Tuning a minibinder against a bacterial DUF86 protein

An arginine projecting from a helix is the landmark of this site on a bacterial DUF86 domain-containing protein. Around it, charged side chains border a patch of small and nonpolar residues, which a 76-residue minibinder faces with its second and third helices. Every structure and binding outcome here is computed, and none is measured.

Target sequence: MVFREESVIERLKKLEEVLAKLGERARITLEEYQRDTDARWIIERGLELGSSAILDIGNHVLAGAFQISVEEYEQILERLREKGVISPDLHSELRGLGGFRNILVHGYLTLNPDLVYEHYRRALRSFPRFIAEIERWLAQRGT

Starting binder: QTEKKKILLEEFKEFYRKFRKGNKEQRRRLYYNFAAPVDEKDVEGSDEIAILLFEIRKGDEKEIKKAAKKILKILN

In silico complex, binder last:
Amino acid sequence: MVFREESVIERLKKLEEVLAKLGERARITLEEYQRDTDARWIIERGLELGSSAILDIGNHVLAGAFQISVEEYEQILERLREKGVISPDLHSELRGLGGFRNILVHGYLTLNPDLVYEHYRRALRSFPRFIAEIERWLAQRGT
Amino acid sequence: QTEKKKILLEEFKEFYRKFRKGNKEQRRRLYYNFAAPVDEKDVEGSDEIAILLFEIRKGDEKEIKKAAKKILKILN
């Protein structure tokens, strides 16, 4: 498979759009979040889209640049760390993202708002860092 | 904490100077390059600074200046 940077760049742009939307409520407190149904829907959807974009970017990089195919989402992040695509610190911040994404997609009837809020707070820092580290890795390939 | 804040303060001043002069793409690159290091956990107030950097990233002129003043107060 030939690696195409454009596919990663397009996915990064989508992730940036999602992150911009998530950032609009960055000051929301847990108490406010628990009470605000509209904020919960927007944040849940943004986290679903953002986590899916991260995992999709990771899988695309592994398949295209390293010819690695993994069956589990958490293995995507581990392999990215192993190949130096993302730093160990970022990998640690993204731990559990695959399992959380599955809960968002399949378990919305049982979503714990406190758990989602915790992941939201982490995402506001880890998602920008993921974008930065992927772009750094792409730049290193082009030079 | 005081030494780490002083280092981050100088880094923020350089970031902000470049950010204010930059075009749209330069501002985007500066944000991502600076925001990633700010999530280092050992600086008091780093979580609030990360939120304020979102406001700088998205804000208009007034919002950018307001957020920058808050970051300077945290780091001073």

Each mutant is made from, and compared with, the template, meaning the best design so far. Mutated residues are always the binder's, and the partners they touch are the target's.

1. Phenylalanine 54 to tyrosine comes with glutamate 55 to arginine, both in helix 3. Phe54 rests against target Leu19, Gly23 and Leu124, and Glu55 forms a salt bridge with Arg27. Is predicted binding diminished? Result: Yes, diminished. No reliable docking emerges. A hydroxyl on a nonpolar patch and a positive charge facing Arg27 are both plausible causes.

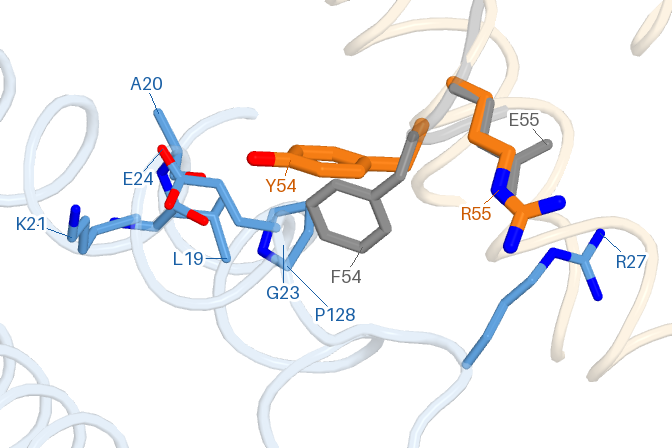
Phenylalanine 54 to tyrosine and glutamate 55 to arginine, overlaid on the template's pose near target Leu19, Gly23 and Arg27, with old side chains gray, new ones orange and target residues blue. In every panel, a dashed line is a polar contact in that particular model; the text counts only contacts that most of the models share.

2. Glutamine 1 to aspartate alters a terminus with no lasting target contact, while phenylalanine 54 to glycine removes the ring from Leu19, Gly23 and Leu124. Is the pair predicted to be harmful or helpful? Result: Very harmful, apparently. The binder cannot be placed with confidence. Glycine is the likelier cause, since it leaves the patch uncovered and tends to loosen helices.

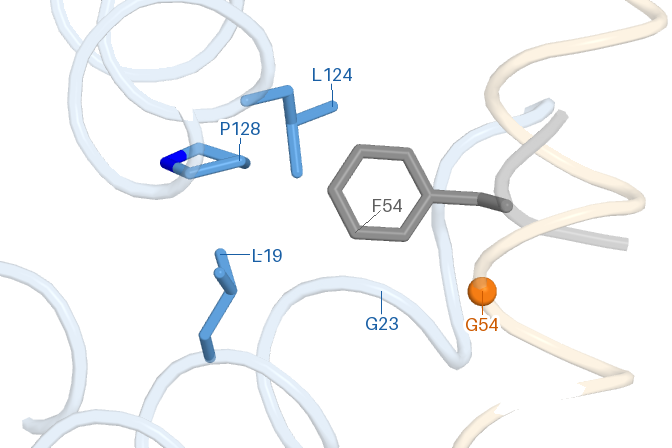
Phenylalanine 54 to glycine, with target Leu19, Gly23 and Leu124.

3. Phenylalanine 54 to tryptophan, alone, puts a larger ring at the same patch. Is this mutant predicted to strengthen or weaken binding? Result: Predicted to weaken it. Its position on the target is uncertain. The extra bulk may fit poorly among this template's surrounding side chains.

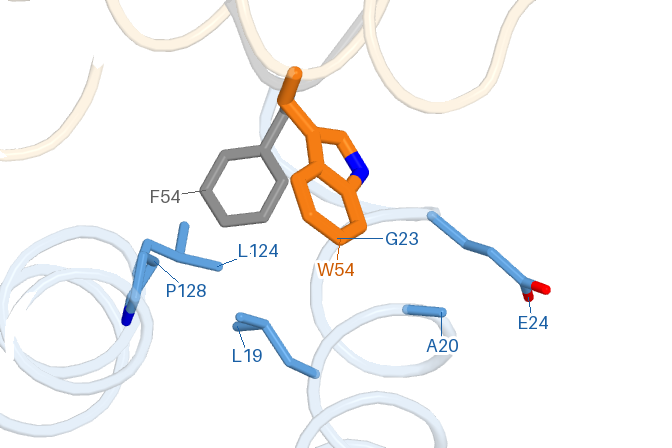
Phenylalanine 54 to tryptophan, with target Leu19, Gly23 and Leu124.

4. Alanine 36 to aspartate changes a helix 2 residue that lies against target Arg129. What verdict would you give it? Result: Unfavourable; predicted binding falls sharply. No dependable complex appears. Although an acid might pair with arginine, this spot probably suits a small, helix-favouring side chain better.

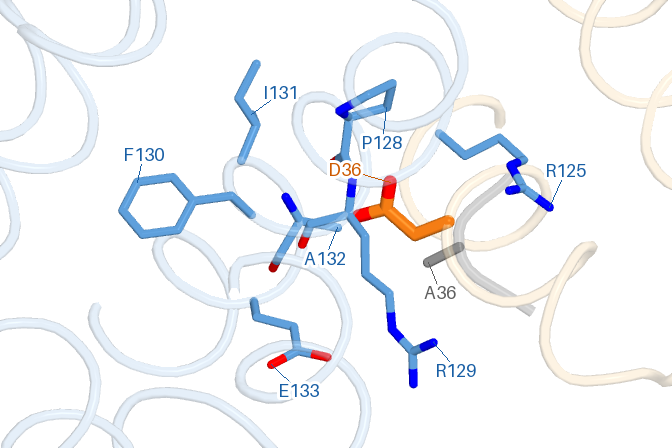
Alanine 36 to aspartate, overlaid on the template's pose near target Pro128, Arg129 and Ala132.

5. Aspartate 47 to asparagine and glutamate 48 to aspartate alter helix 3 acids that pair with target Arg125 and Arg27, respectively. Is predicted binding diminished? Result: Yes, greatly. The docking is unresolved. One mutation removes a charge and the other shortens its reach, so either salt bridge may suffer.

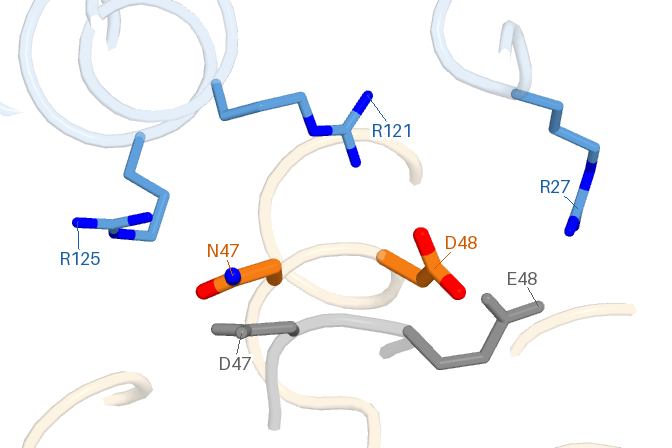
Aspartate 47 to asparagine and glutamate 48 to aspartate, with target Arg27, Arg121 and Arg125.

6. Glutamate 55 to proline joins lysine 58 to methionine. The old helix 3 residues form salt bridges with target Arg27 and Glu24, respectively. Are these mutations harmful or helpful in the model? Result: Very harmful, apparently. No trustworthy arrangement is found. Proline probably disrupts the helix as well as removing an acid, which leaves methionine's own effect unknown.

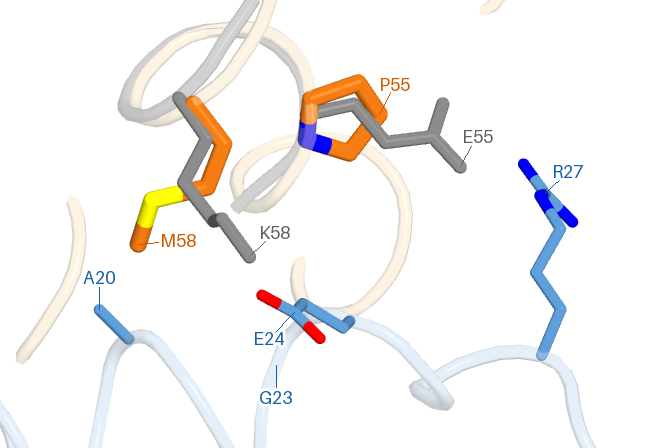
Glutamate 55 to proline and lysine 58 to methionine, overlaid on the template's pose near target Glu24 and Arg27.

7. Tyrosine 31 to methionine changes a helix 2 residue that grazes target Pro128, and lysine 58 to glycine removes the partner of Glu24. Is the mutant predicted to strengthen or weaken binding? Result: Predicted to weaken it greatly. The binder has no clear placement. Glycine may destabilize helix 3 and leave the target surface bare, though losing tyrosine could also matter.

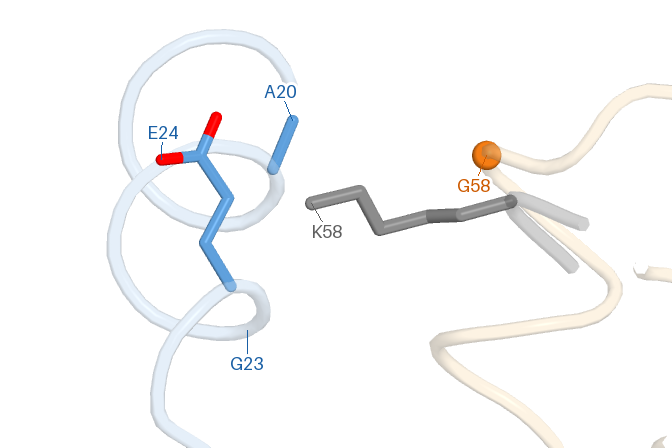
Lysine 58 to glycine, with target Ala20, Gly23 and Glu24.

8. Arginine 17 to lysine, in helix 1 and without a regular target partner, accompanies phenylalanine 54 to tryptophan at the Leu19, Gly23 and Leu124 patch. What is your verdict? Result: Unfavourable; predicted binding goes down. Docking is again uncertain. The outcome resembles that of tryptophan alone, suggesting that the conservative helix 1 change does little.

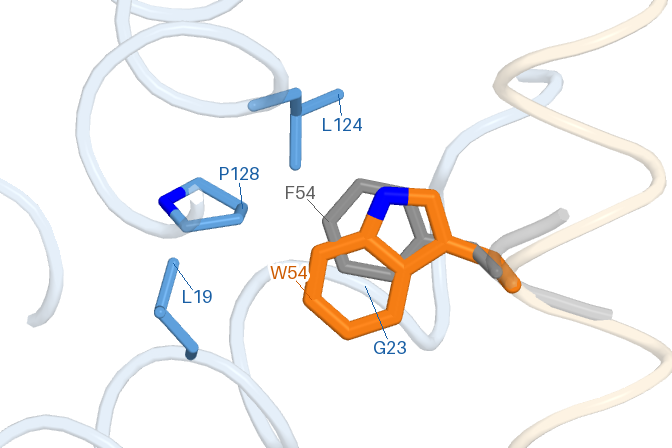
Phenylalanine 54 to tryptophan, with target Leu19, Leu124 and Pro128.

9. Alanine 50 to valine enlarges a helix 3 residue that touches target Arg125. Is predicted binding diminished? Result: No; it is enhanced, and this mutant becomes the template. Val50 keeps Arg125 and also reaches Leu124, probably filling spare room with nonpolar surface. The gain comes even though binder Asp39 stops resting on Arg125 and nears the like-charged target Glu93.

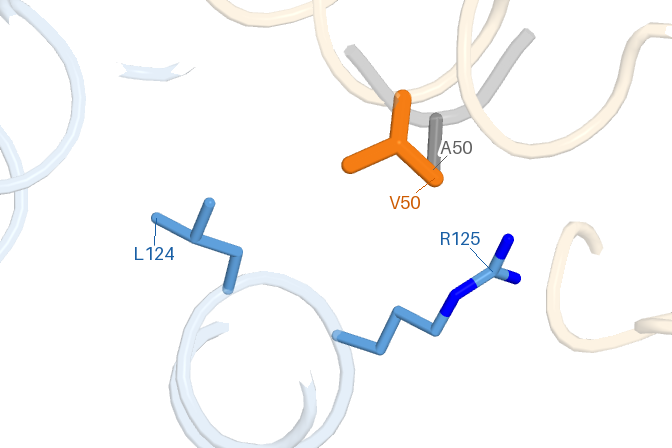
Alanine 50 to valine, with target Leu124 and Arg125.

10. Alanine 36 to glycine removes the methyl group against target Arg129, and glutamate 48 to proline removes an acid paired with Arg27. Is the pair predicted to be harmful or helpful? Result: Very harmful, apparently. No convincing complex forms in the model. Both replacements can unsettle helices and both give up a contact, so either could be responsible.

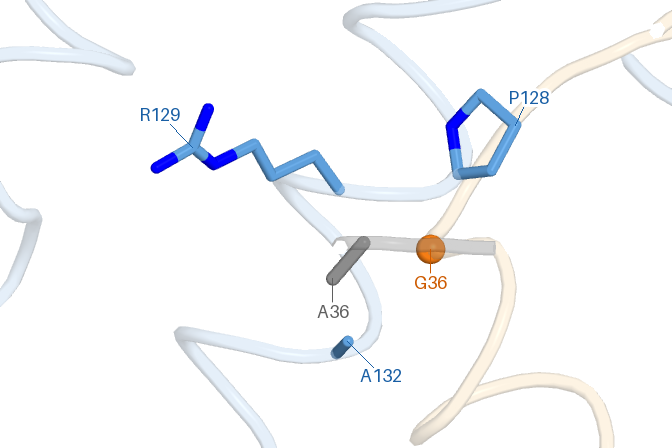
Alanine 36 to glycine, overlaid on the template's pose near target Pro128, Arg129 and Ala132.

11. Arginine 28 to lysine comes with arginine 57 to asparagine. Arg28, in helix 2, bridges target Glu16 and Glu135, while Arg57, in helix 3, only brushes Glu16. Is the mutant predicted to strengthen or weaken binding? Result: Predicted to weaken it. Lys28 holds Glu16 but loses Glu135, and Asn57 has no steady partner. Binder Tyr32 gains target Leu19, while binder Lys58 loses Glu24. Arginine's broad charged tip probably spans the two acids better than lysine can.

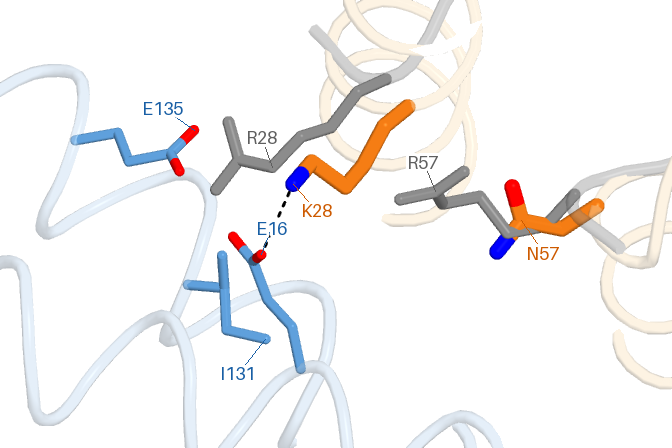
Arginine 28 to lysine and arginine 57 to asparagine, with target Glu16, Ile131 and Glu135.

12. Phenylalanine 54 to tryptophan is now made beside Val50, replacing the ring on target Leu19, Gly23 and Leu124. What verdict would you give it? Result: Unfavourable; predicted binding drops steeply. Trp54 keeps those partners, adds Ala26 and Pro128, and hydrogen-bonds to the Leu124 backbone, while binder Asp39 loses a salt bridge with target Arg129. The ring's richer contacts do not explain the drop, though wedging it here may disturb the fit elsewhere.

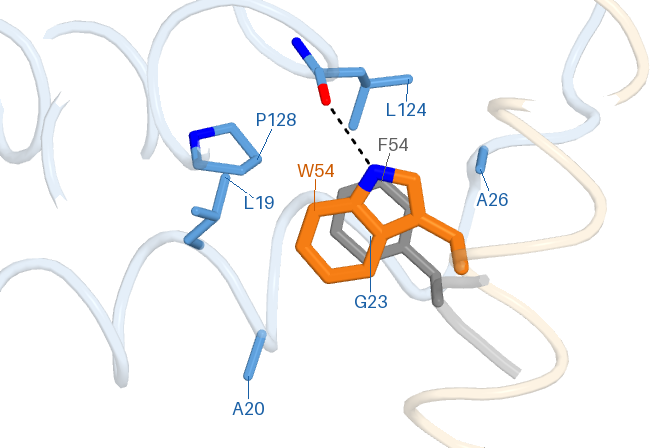
Phenylalanine 54 to tryptophan, with target Leu19, Ala26, Leu124 and Pro128.

13. Arginine 28 to glycine removes the link to target Glu16 and Glu135, and glutamate 48 to glutamine neutralizes a partner of Arg27. Is predicted binding diminished? Result: Yes, severely. The binder's location becomes unclear. Giving up charge pairs on both helices probably costs too much, though their shares cannot be separated.

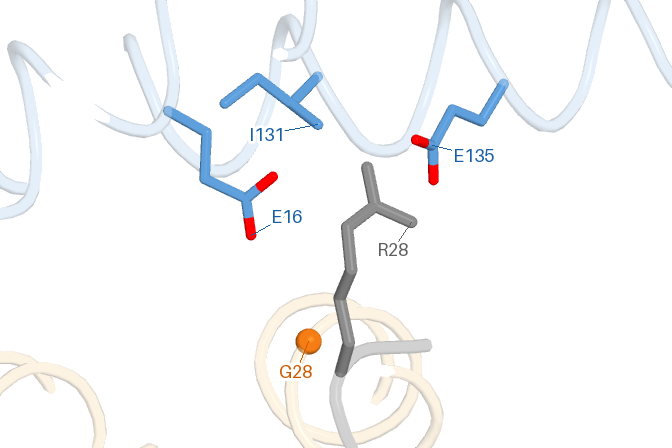
Arginine 28 to glycine, overlaid on the template's pose near target Glu16, Ile131 and Glu135.

14. Alanine 35 to valine enlarges a helix 2 residue that just reaches target Pro128, and lysine 58 to methionine replaces the partner of Glu24. Are these mutations harmful or helpful in the model? Result: Very helpful, apparently, and both enter the template. Val35 settles on Pro128, and Met58 lies across Ala20, Gly23 and Glu24. Binder Asp39 now leans on target Arg125 and Arg129, and binder Asp42 pairs with Arg125, although binder Ala36 loses Arg129 and Ser46 loses a hydrogen bond to Arg125. Better nonpolar coverage may outweigh the lost salt bridge, but neither mutation earns the credit alone.

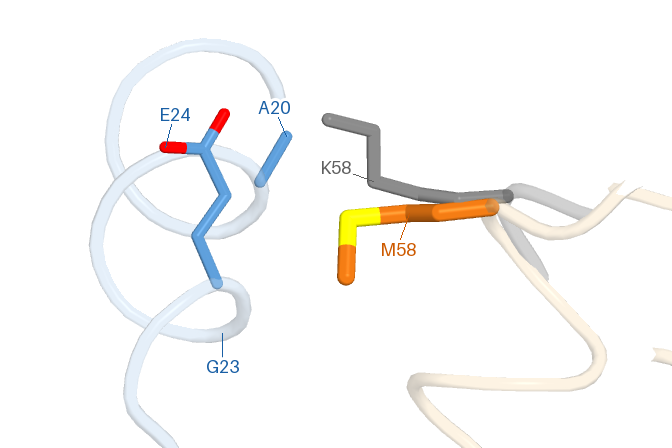
Lysine 58 to methionine, with target Ala20, Gly23 and Glu24.

15. Proline 37 to alanine changes a helix 2 residue with no steady target contact, while phenylalanine 54 to tryptophan again replaces the ring at Leu19, Gly23 and Leu124. Is the mutant predicted to strengthen or weaken binding? Result: Predicted to strengthen it, so both are carried forward. Trp54 now lies on Ala20 and Gly23, which binder Met58 gives up, and binder Val50 leaves Leu124. Ala37 still has no partner, but binder Ala36 regains Arg129 and Asp39 gains a backbone hydrogen bond with Arg125. Removing proline may relax helix 2, and the changed surroundings may let tryptophan sit differently. Neither effect is isolated.

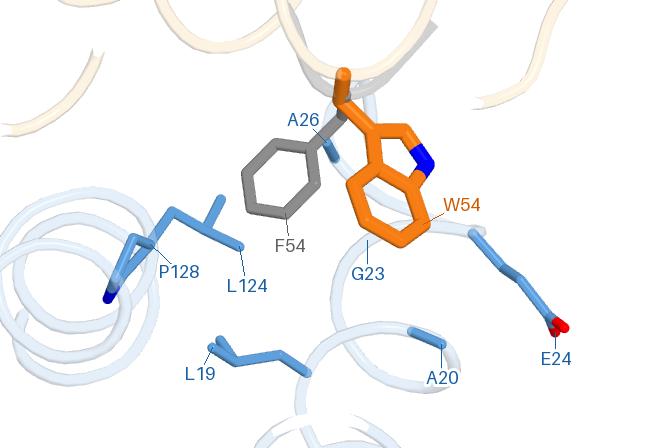
Phenylalanine 54 to tryptophan, with target Leu19, Ala20, Gly23 and Leu124.

16. Aspartate 39 to alanine joins aspartate 47 to asparagine. Asp39, in helix 2, pairs with target Arg125 and Arg129 but sits near the acidic Asp89 and Glu93, and Asp47 pairs with Arg125. What is your verdict? Result: Unfavourable; predicted binding goes far down. Ala39 keeps only the backbone hydrogen bond with Arg125, and Asn47 hydrogen-bonds to that same arginine. Neutral bonds apparently cannot replace the charge pairs, even with the repulsion relieved.

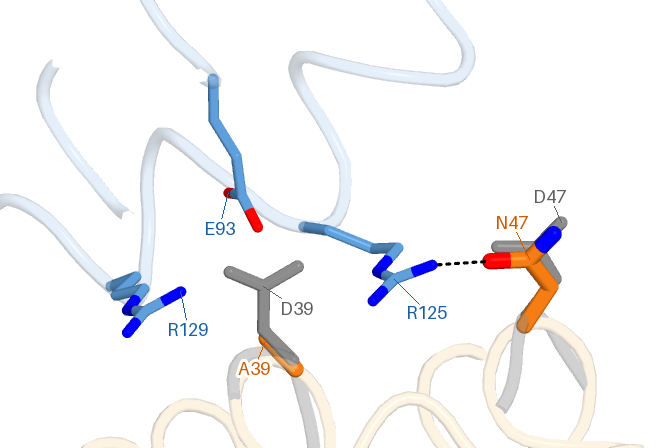
Aspartate 39 to alanine and aspartate 47 to asparagine, with target Glu93, Arg125 and Arg129.

17. Isoleucine 64 to arginine alters a helix 4 residue without a lasting target contact. Is predicted binding diminished? Result: No, it is about the same, and the template is kept. Arg64 also stays clear of the target, which probably explains the indifference.

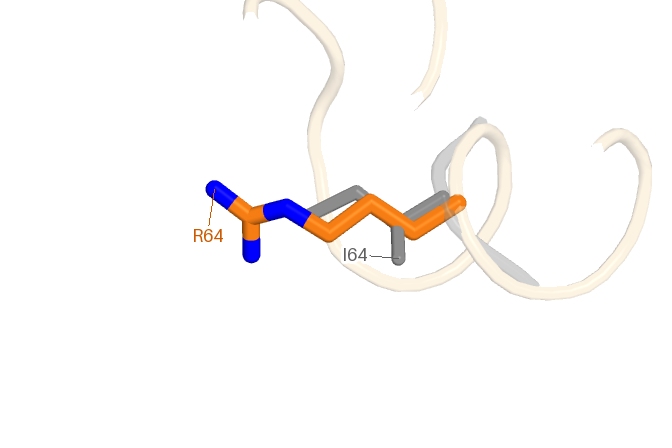
Isoleucine 64 to arginine, with no target residue close enough to draw.

18. Glutamate 55 to tyrosine swaps an acid paired with target Arg27 for an aromatic ring. Is it predicted to be harmful or helpful? Result: Very harmful, apparently. Tyr55 lies against Arg27 and hydrogen-bonds to it, while binder Trp54 shifts from Ala20 to Glu24. This single mutation suggests that negative charge matters here, although the displaced tryptophan may contribute.

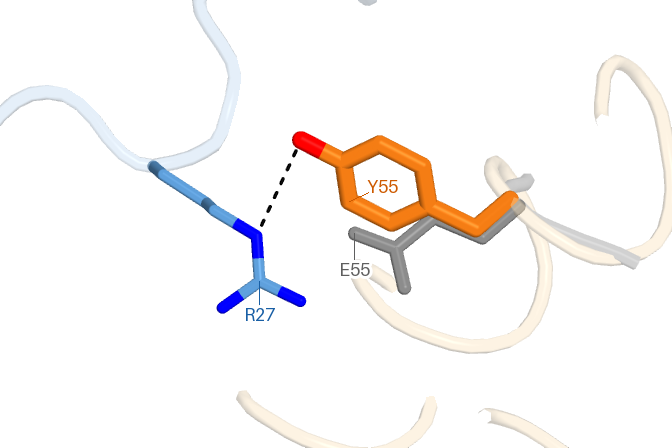
Glutamate 55 to tyrosine, with target Arg27.

19. Alanine 36 to arginine enlarges the residue against target Arg129, and serine 46 to aspartate changes a helix 3 residue that skims Arg125. Is the mutant predicted to strengthen or weaken binding? Result: Predicted to weaken it greatly. Arg36 touches Arg129 and Ala132 but approaches the like-charged Arg136. Asp46 pairs with Arg125 and binder Glu40 with Arg129, yet binder Asp39 loses its backbone hydrogen bond and Asp42 its salt bridge, both with Arg125. Repulsion at position 36 and competition among acids are both plausible causes.

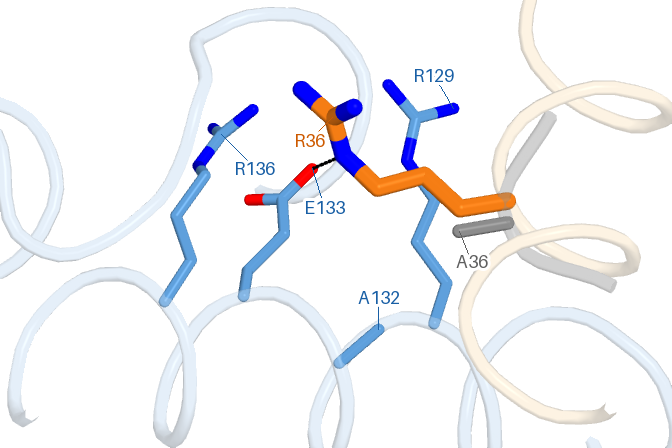
Alanine 36 to arginine, with target Arg129, Ala132 and Arg136.

The best design is mutant 15, which carries Val35, Ala37, Val50, Trp54 and Met58. Its modelled interface is confident, and it is predicted to bind far better than the starting design.

Final binder: QTEKKKILLEEFKEFYRKFRKGNKEQRRRLYYNFVAAVDEKDVEGSDEIVILLWEIRMGDEKEIKKAAKKILKILN

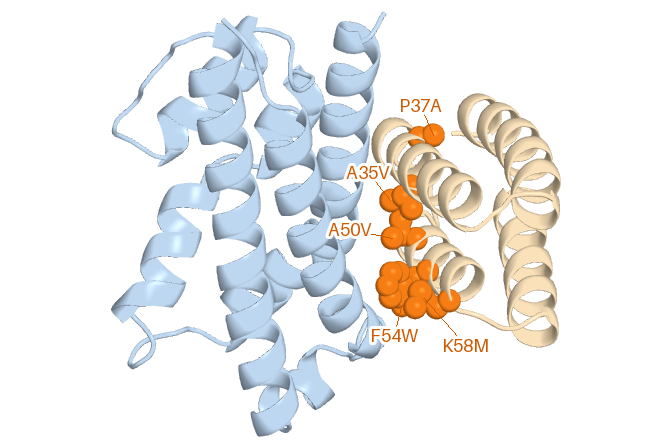
The whole final complex, with the target pale blue, the binder pale orange and side chains that differ from the start as orange spheres.

The predictions favour a binder that answers this target's charges. Acids at binder positions 39, 42 and 47 surround target Arg125, with Asp39 also serving Arg129. Glutamates at 48 and 55 meet Arg27, and arginine at 28 spans Glu16 and Glu135.

Between these charges, they favour closely fitted packing: binder Tyr32 over target Pro128, Ile131 and Ala132, Val35 on Pro128, a small Ala36 against Arg129, Val50 on Arg125, and Ile51 against Ala26 and Arg27. Position 54 suits an aromatic ring over Gly23, but tryptophan appears in an improved design only alongside Val35, Ala37 and Met58. Position 58 can do without its charge in that company.

The predictions argue against introducing glycine or proline into the contact helices, placing a charge at 36, or trading the acids for neutral hydrogen-bonding groups. Added contacts alone are a poor guide, because a side chain can gain partners while the modelled fit as a whole gets worse.